# Reading an antibody interface with ribosomal protein bS20

The starting design is an antibody Fv that sits against a mostly helical surface of its target, the small ribosomal subunit protein bS20 from Cytomitobacter. All structures and outcomes here are computed predictions, not measurements, and real binding may differ.

Target: MANHTATKKRIRRDLKVRKSNKHDMSKLRTVVKSLKKSIENKENNADLFRKTQAYISKCGQKRIIHPANADRKISKLSKMFHSTV

Starting design: VH: EVQLQESGPSLVKPSQTLSLTCSVTGDPKKNRWRSWIRKFPGNKLEYMGYITNNGTPYYHPSLKSRISITRDTSKNQHYLQLSSVTTEDTATYYCANYTGDYWGEGTLVTVSA VL: DIVLTQSPATLSVTPGDSVSLSCRASQSVYSLLHWYQQKSHESPRLLIKYASTLESGIPSRFSGSGSGTDFTLSINSVETEDFGMYFCQQIFGSPWTFGGGTKLEIK

Computed backbone of the complex, before any changes:
């Protein structure tokens, strides 16, 4: 009975973590897409750039994406952004 | 071919406002993102802030209450104003492109009574 | 603020030596780190951008490596014009910050 209760608690936690990760991945795609459009339009949006970098970093730390993928995204977007300013 | 040059007074009294001008030659892009950086005695560099192509400034949080960065795109100039200075603001002040590829030669500003 | 710690503070070498300068960040800055050289009475000069990309016009004896928190600037066969100060700068977290510098001096 104690092992069954602990197993149920672990299952509920795993489902909560999976839902949170899916939300974070969806938000990541949205903010990256918005930043890419802003850069393509040559818009001045330093706040969006900084928020997007911070969010990509957060996603790498939480393993929403592999840390190496976070590094590549941050570097690529920074190079892209700085080429327009 | 791009050149940046700082100008302004080299001596400022405490409590006054430090005002500097950065003049840019050789850059046809008049709305490039520009910045101010200072180097304290002892080789400590501080990124003070920058101004974007649409004139929006962004500041180091510790300076936010007393710094102003502005520009005049028709002259390809940008400006630093730092109010209420103390001797701790004594530094060499540089203007630069936001990207760090071009810097002015720097100007020493001493804050002394 | 993200603190960048450079070591050693001073490095004494003979021209022709190969050297490595360290920059360590208090948290990950990914690959968003630049290296500058500053000689006496000169403004900083950008050497390496994004941890490893050599800036146009910089001699190929300079190279950069690292990501995350640990970064290295390497100079293969130091030349007499290379003596001076070297600074790292992170461009990930606000505010952008610089390291305290490494002085490269003749032995």
């Amino acid at each position: 009975m104690a092992n069954h209760t602990a197993t149920k608690k672990r299952i509920r936690r795993d489902l909560k973590v999976r839902k949170s990760n899916k939300h974070d991945m969806s938000k990541l795609r949205t903010v990256v897409k918005s930043l890419k459009k802003s850069i393509e339009n040559k818009e001045n949006n330093a706040d969006l750039f900084r928020k997007t970098q911070a969010y990509i970093s957060k996603c790498g730390q939480k393993r929403i994406i592999h840390p190496a993928n976070a590094d590549r995204k941050i570097s690529k977007l920074s190079k892209m952004f700085h080429s327009t300013v | 071919e791009v050149q940046l040059q700082e100008s302004g007074p080299s001596l400022v009294k405490p409590s006054q406002t430090l005002s500097l001008t950065c003049s840019v030659t050789g850059d046809p892009k008049k709305n490039r993102w520009r910045s101010w950086i200072r180097k304290f005695p002892g080789n400590k560099l501080e990124y003070m802030g920058y101004i974007t192509n649409n004139g929006t400034p962004y500041y180091h949080p510790s300076l936010k209450s007393r710094i102003s960065i502005t520009r005049d795109t028709s002259k390809n100039q940008h400006y630093l104003q730092l109010s209420s200075v103390t001797t701790e603001d004594t530094a060499t002040y540089y203007c630069a492109n936001y990207t760090g590829d071009y810097w002015g030669e720097g100007t020493l500003v001493t804050v002394s009574a | 603020d993200i603190v960048l710690t450079q070591s050693p503070a001073t490095l004494s070498v003979t021209p022709g030596d190969s050297v490595s300068l360290s920059c360590r960040a208090s948290q990950s800055v990914y690959s968003l780190l630049h290296w500058y050289q500053q000689k006496s009475h000169e403004s900083p000069r950008l050497l390496i951008k994004y941890a490893s990309t050599l800036e146009s016009g910089i001699p190929s004896r300079f190279s950069g490596s690292g990501s995350g928190t640990d970064f290295t600037l390497s100079i293969n066969s130091v030349e007499t014009e290379d003596f001076g100060m070297y600074f790292c700068q992170q461009i990930f977290g606000s505010p952008w910050t610089f390291g305290g510098g490494t002085k490269l001096e003749i032995k």

Numbering is sequential along each chain. Binder residues carry the label VH or VL, and unlabelled residues belong to the target.

VH W33 lies against N44, A46, F81 and V85, while VH N53 meets N44, VH Y58 meets A46 and D47, and VH Y98 covers H82 and V85. VL Y30, VL L32 and VL F92 gather around I74. VL S31 hydrogen-bonds to D71, and VL Y50 reaches K79 and H82. Each variant is built from, and compared with, the best design so far: the incumbent.

## 1. VH T52W/VL Y30Q

VH T52W/VL Y30Q in the binder is expected to lower affinity sharply. VH T52 has no steady contact, whereas VL Y30 hydrogen-bonds to S57 and rests against S57, A70, D71 and I74. The variant cannot be placed reliably, so the added bulk, the lost ring or both could be responsible.

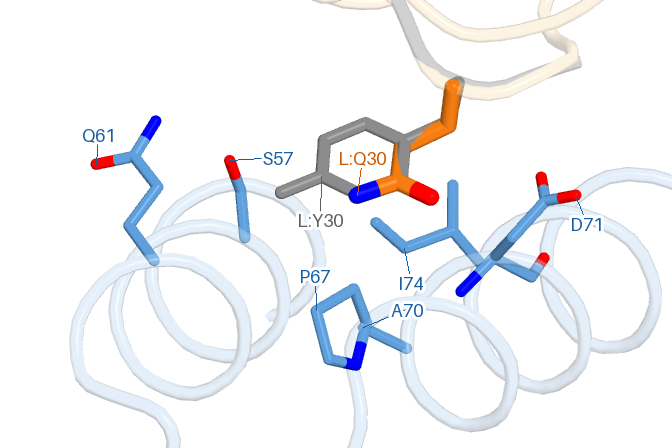
VL Y30Q overlaid on the earlier pose near S57, D71 and I74, with the old side chain gray, the new one orange and target residues blue. These views use one predicted model apiece and draw its polar contacts as dashes; the text follows the consensus of the predictions, so the two can differ.

## 2. VH Y98Q

With the incumbent as the baseline, VH Y98Q greatly lowers predicted affinity. Tyrosine covers H82 and V85, and with glutamine no dependable pose emerges. A flexible amide probably cannot replace the ring's broad face.

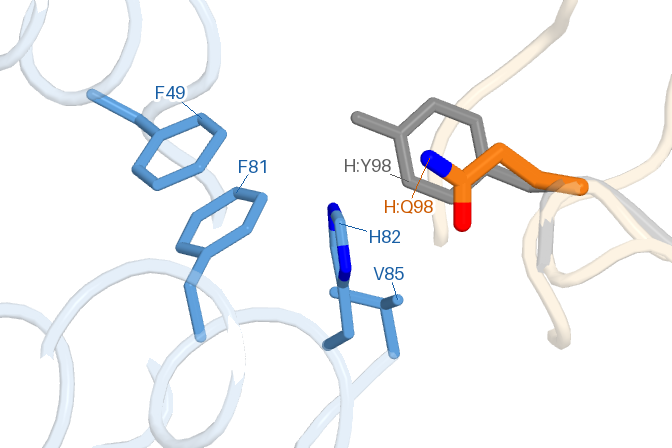
VH Y98Q overlaid on the earlier pose, beside F81, H82 and V85.

## 3. VH Y98N

Variant VH Y98N gives a large predicted affinity loss. This shorter amide also leaves the pose uncertain, supporting the inference that H82 and V85 need a larger, less polar partner.

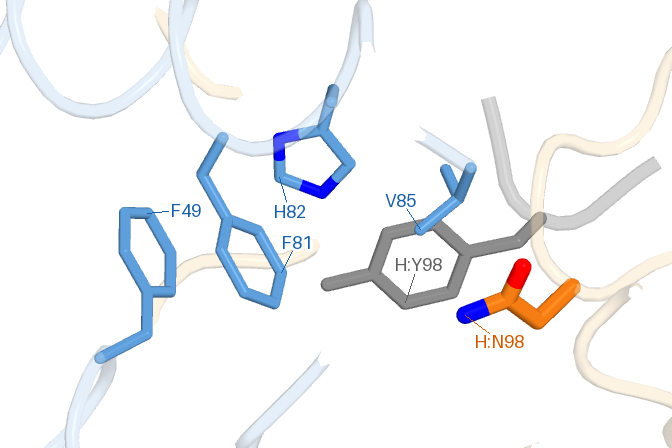
VH Y98N beside F81, H82 and V85.

## 4. VH Y50R

VH Y50R is expected to weaken binding severely. The tyrosine only grazes the target's A46 and R50, and the arginine variant has no trustworthy placement. Repulsion from the positive charge of target R50 is a plausible cause.

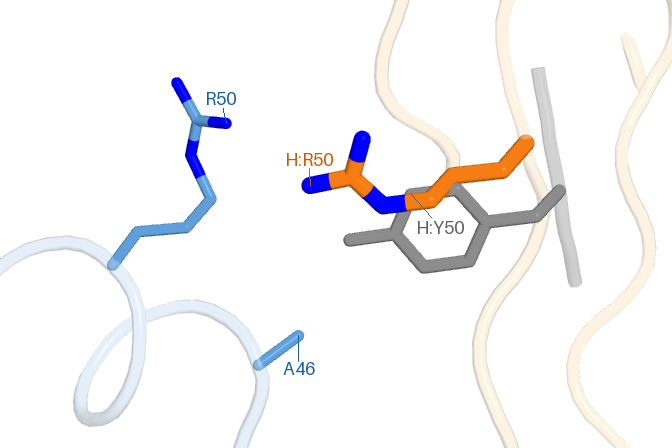
VH Y50R with target residues A46 and R50.

## 5. VH T99P/VL F92L

Against the incumbent, VH T99P/VL F92L lowers predicted affinity. VH T99 brushes H82 and V85, and VL F92 lies against Q53, S57 and I74; the new contacts are uncertain. Proline restricts the backbone and leucine offers less surface, but their effects cannot be separated. The starting design remains the incumbent.

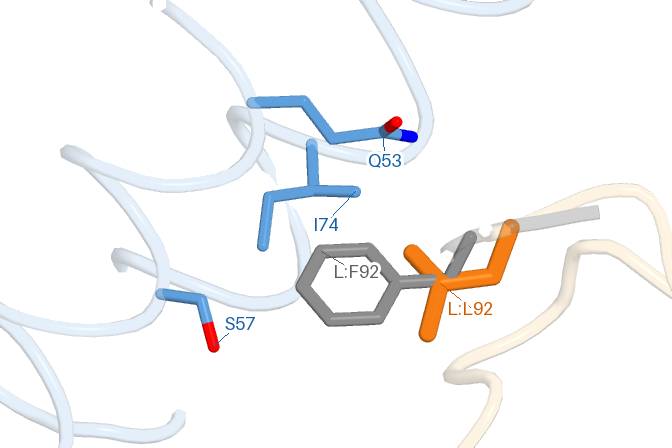
VL F92L near Q53, S57 and I74.

## 6. VH Y50F

Variant VH Y50F brings a large predicted affinity gain and becomes the incumbent. Without its hydroxyl, the ring settles against the target's A46 and R50, which it previously only skimmed. Burying a hydroxyl without a partner is costly, so its removal may permit a closer fit. The gain comes even though VL Y30 loses its hydrogen bond to the S57 backbone and VL S31 stops bonding to D71.

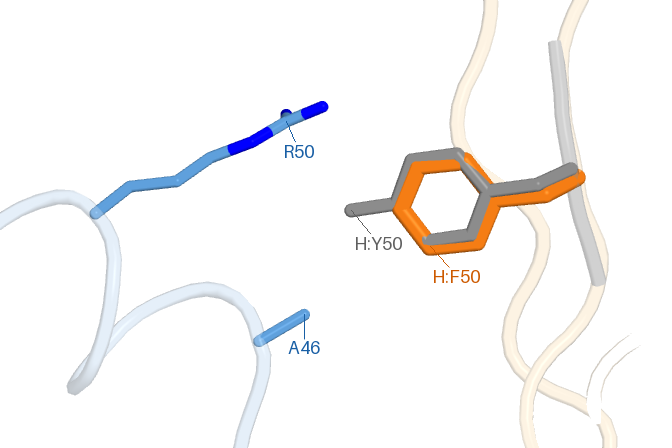
VH Y50F with target residues A46 and R50.

## 7. VL F92Q

VL F92Q in the binder is expected to lower affinity steeply. In the incumbent, phenylalanine leans on I74, whereas glutamine makes only glancing contact with Q53. A new hydrogen bond from VH N53 to N44 apparently cannot repay the lost hydrophobic packing.

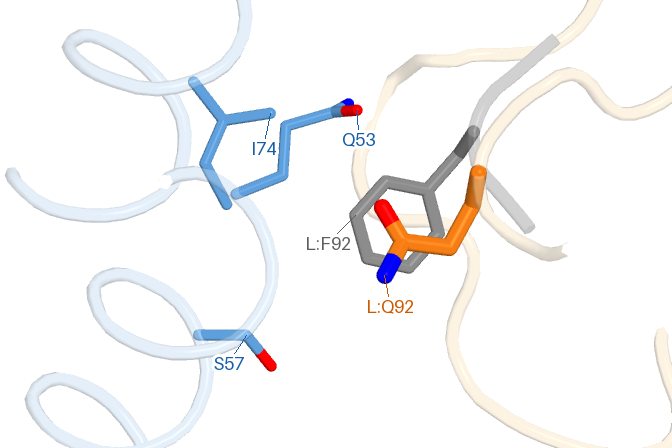
VL F92Q near Q53, S57 and I74.

## 8. VH N53P/VL F92E

Relative to the incumbent, VH N53P/VL F92E greatly reduces predicted affinity. VH N53 lightly touches N44 and VL F92 rests on I74, but the variant has no convincing pose. A carboxylate probably suits I74 poorly, though the proline may contribute too.

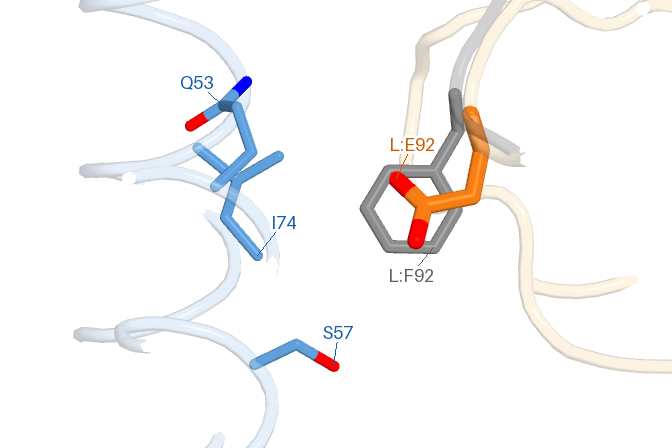
VL F92E overlaid on the earlier pose, near Q53, S57 and I74.

## 9. VL S94D

Variant VL S94D leaves predicted affinity about level and is not carried forward. Serine hardly reaches target R50, while aspartate packs against it and forms a salt bridge. The cost of stripping water from the charges may cancel their attraction.

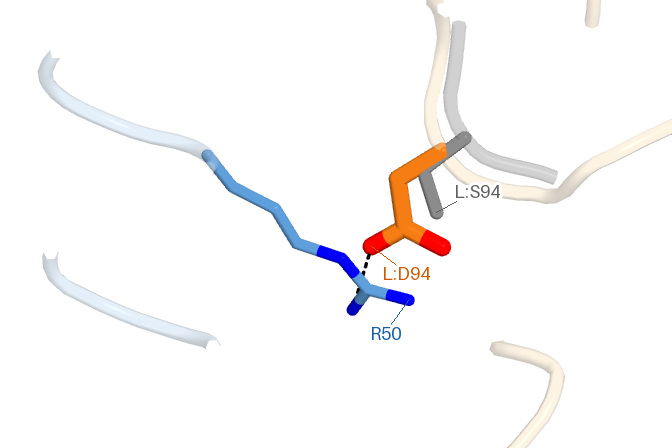
VL S94D beside target R50.

## 10. VL Y30R/VL S31L

VL Y30R/VL S31L is expected to lower affinity. Arginine keeps the S57 hydrogen bond and forms a salt bridge with D71, but gives up packing on S57 and I74. Leucine makes fuller contact with S75.

Elsewhere, VH T99 gains H82 and VL Y50 gains S78, while VL L32 leaves S78 and VL F92 leaves I74. Uncovering I74 may matter, but this pair alone cannot show which substitution is responsible.

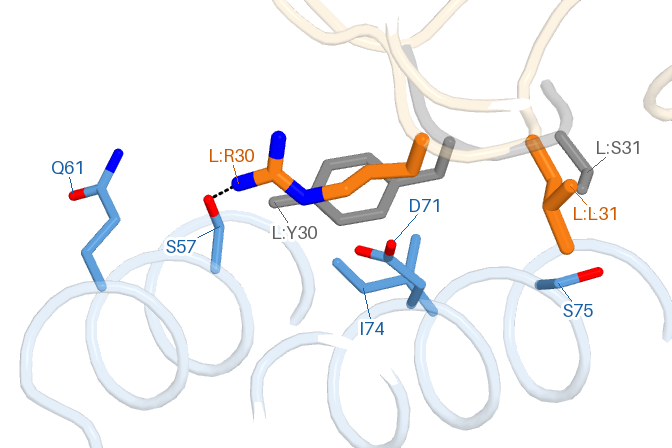
VL Y30R/VL S31L among S57, D71, I74 and S75.

## 11. VL Y30R

With the incumbent as the baseline, VL Y30R alone lowers predicted affinity, so it needs no help from VL S31L to do so. Arginine again pairs with D71 and hydrogen-bonds to S57, this time retaining I74, and the VL F92 backbone gains a bond to Q53. Packing on S57 is lost, but the contacts do not clearly explain the decline.

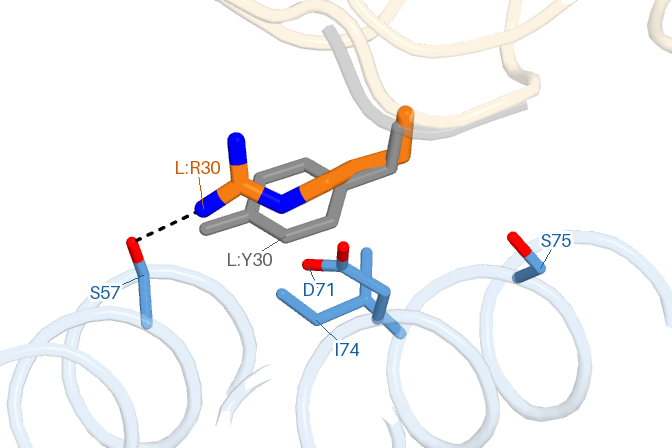
VL Y30R among S57, D71 and I74.

## 12. VL Y30H

Variant VL Y30H yields a predicted affinity gain and joins VH Y50F in the incumbent. Histidine preserves tyrosine's hydrogen bond to S57 and its packing on S57, D71 and I74, and adds a hydrogen bond to D71, although VL F92 slips off I74. A compact polar ring seems to suit this mixed surface better than a long, flexible side chain.

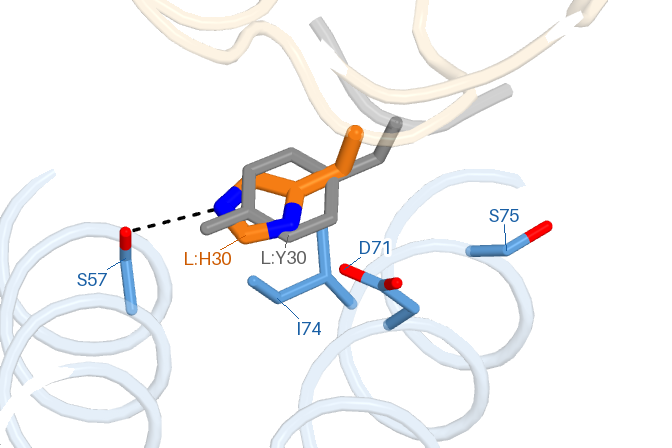
VL Y30H among S57, D71 and I74.

## 13. VH W33Y

VH W33Y is expected to leave affinity essentially intact, and the incumbent keeps tryptophan. Tyrosine covers the same patch of N44, A46, F81 and V85 and adds a hydrogen bond to the N44 backbone. Either aromatic appears adequate.

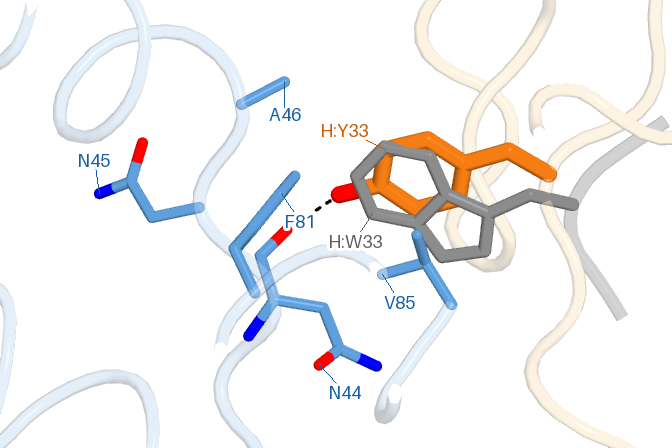
VH W33Y with N44, A46, F81 and V85.

## 14. VH Y98S/VL L32F

Compared with the incumbent, VH Y98S/VL L32F sharply lowers predicted affinity. VH Y98 covers H82 and V85, and VL L32 touches I74 and S78, but the variant's placement is unresolved. The earlier replacements of VH Y98 make serine a suspect, while VL L32F remains untested alone.

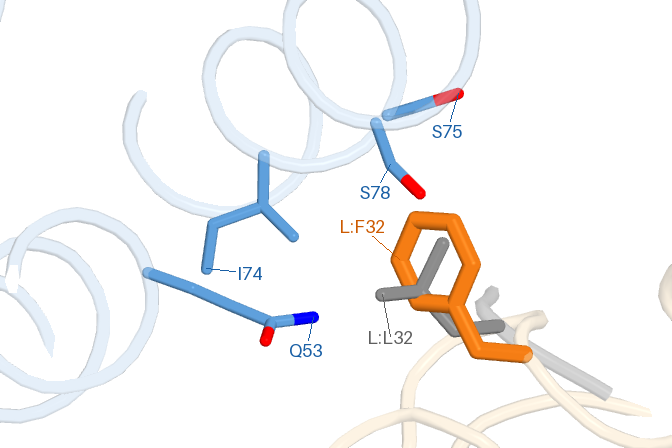
VL L32F near Q53, I74, S75 and S78.

## 15. VL F92Q

Variant VL F92Q, now alongside VL H30, again gives a large predicted affinity loss. Phenylalanine here lies against Q53 and S57. Glutamine packs on Q53 and hydrogen-bonds to it through backbone and side chain, but lets go of S57, and VH F50 loses A46. The ring may help seat the whole Fv in a way that polar bonds do not.

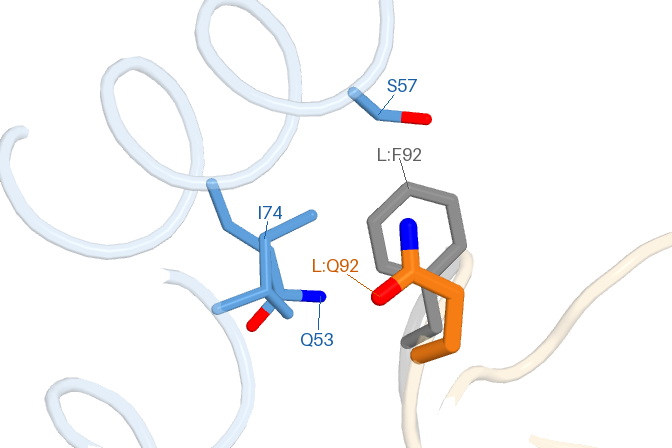
VL F92Q beside Q53, S57 and I74.

## 16. VH F50L

VH F50L in the binder is expected to lower affinity greatly. Phenylalanine presses on the target's A46 and R50, whereas leucine holds no lasting contact, probably because it lacks the ring's reach. VL S94 also loses a hydrogen bond to R50. New bonds from VH N53 to N44 and from VH Y98 to H82 do not compensate.

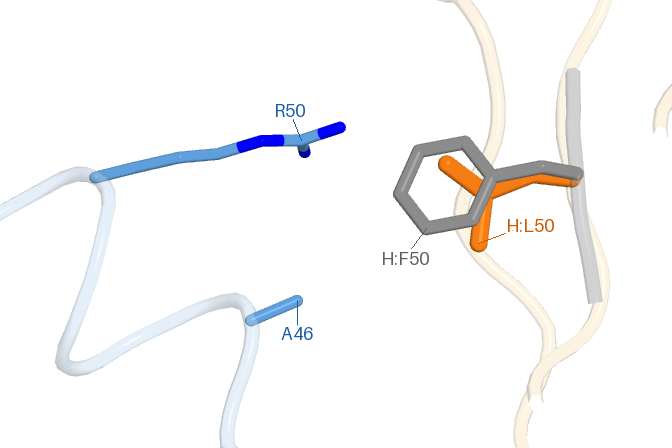
VH F50L with target residues A46 and R50.

## 17. VH K29H/VL F92T

Against the incumbent, VH K29H/VL F92T cuts predicted affinity severely. Histidine loses the lysine's faint contact with T84 and V85. Threonine bonds to Q53 through its own backbone but abandons the packing on Q53 and S57.

VH Y98 gains a hydrogen bond to H82, while VH F50 leaves A46 and VL L32 leaves S78. The resemblance to VL F92Q points toward the missing ring, though neither substitution is isolated.

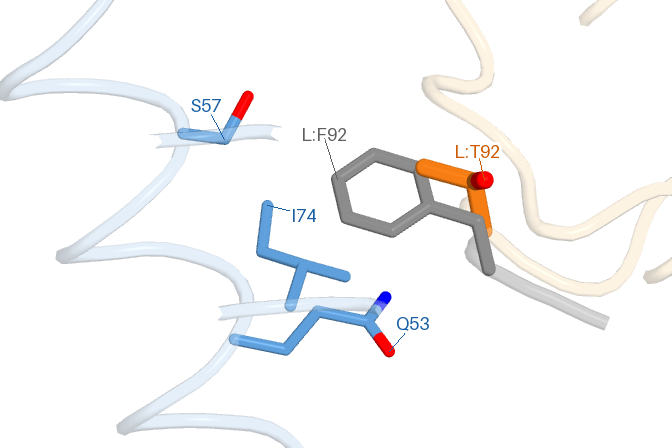
VL F92T near Q53, S57 and I74.

## 18. VH N53R/VL L32E

Variant VH N53R/VL L32E gives a predicted affinity gain and becomes the incumbent. Where asparagine only skims K42 and N44, arginine lies along K42 and hydrogen-bonds to N44 and to the backbones of K42 and T84. Glutamate retains leucine's contact with I74 and exchanges packing on S78 for a hydrogen bond. VL F92 also regains I74, and VL S94 settles against R50.

Both new side chains combine a nonpolar stem with a polar tip, which may suit these sites, but the credit belongs to the pair.

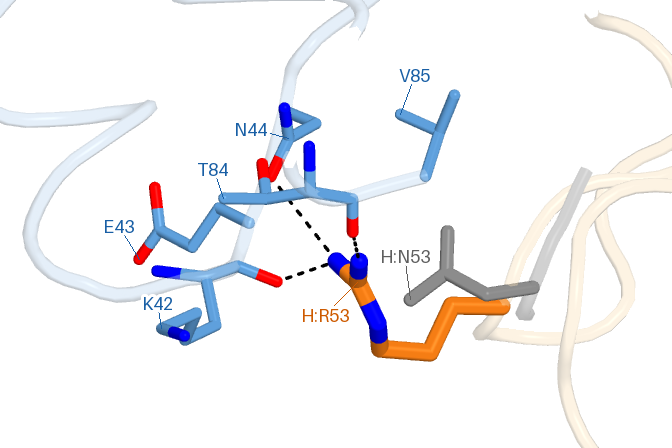
VH N53R among K42, N44 and T84.

## The resulting design

The best design overall carries VH Y50F/N53R and VL Y30H/L32E. Its interface is modelled with confidence, and its predicted affinity is far above that of the start.

Final design: VH: EVQLQESGPSLVKPSQTLSLTCSVTGDPKKNRWRSWIRKFPGNKLEYMGFITRNGTPYYHPSLKSRISITRDTSKNQHYLQLSSVTTEDTATYYCANYTGDYWGEGTLVTVSA VL: DIVLTQSPATLSVTPGDSVSLSCRASQSVHSELHWYQQKSHESPRLLIKYASTLESGIPSRFSGSGSGTDFTLSINSVETEDFGMYFCQQIFGSPWTFGGGTKLEIK

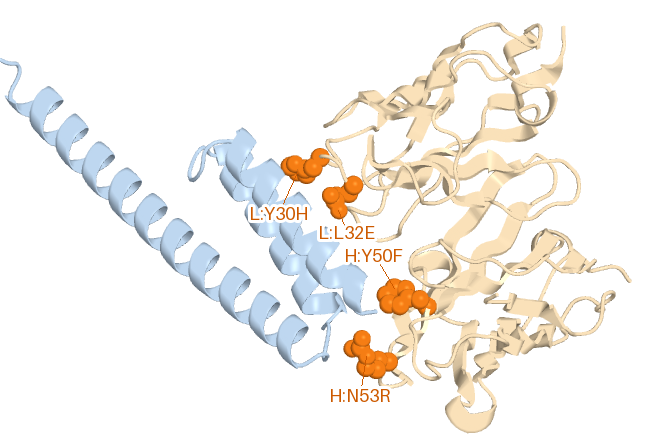
The whole final complex, with the target pale blue, the binder pale orange and side chains that differ from the start as orange spheres.

## What this target wants from a binder

The predictions favor an interface carried by rings: phenylalanine at VH 50 against A46, tyrosine at VH 98 over H82 and V85, and phenylalanine at VL 92 across Q53, S57 and I74. VH 33 accepts tryptophan or tyrosine. At VL 30, histidine fares best, packing on I74 while hydrogen-bonding to S57 and D71. Arginine at VH 53 and glutamate at VL 32 are favored together, as partners for the K42 loop and S78. VH Y58 and VL Y50 also contact the target, but their alternatives are untested.

The predictions disfavor amides in place of the rings at VH 98 and VL 92, arginine or leucine at VH 50, and arginine at VL 30. Added salt bridges to R50 or D71 bring no predicted gain, and extra hydrogen bonds accompany gains only where the main ring packing survives.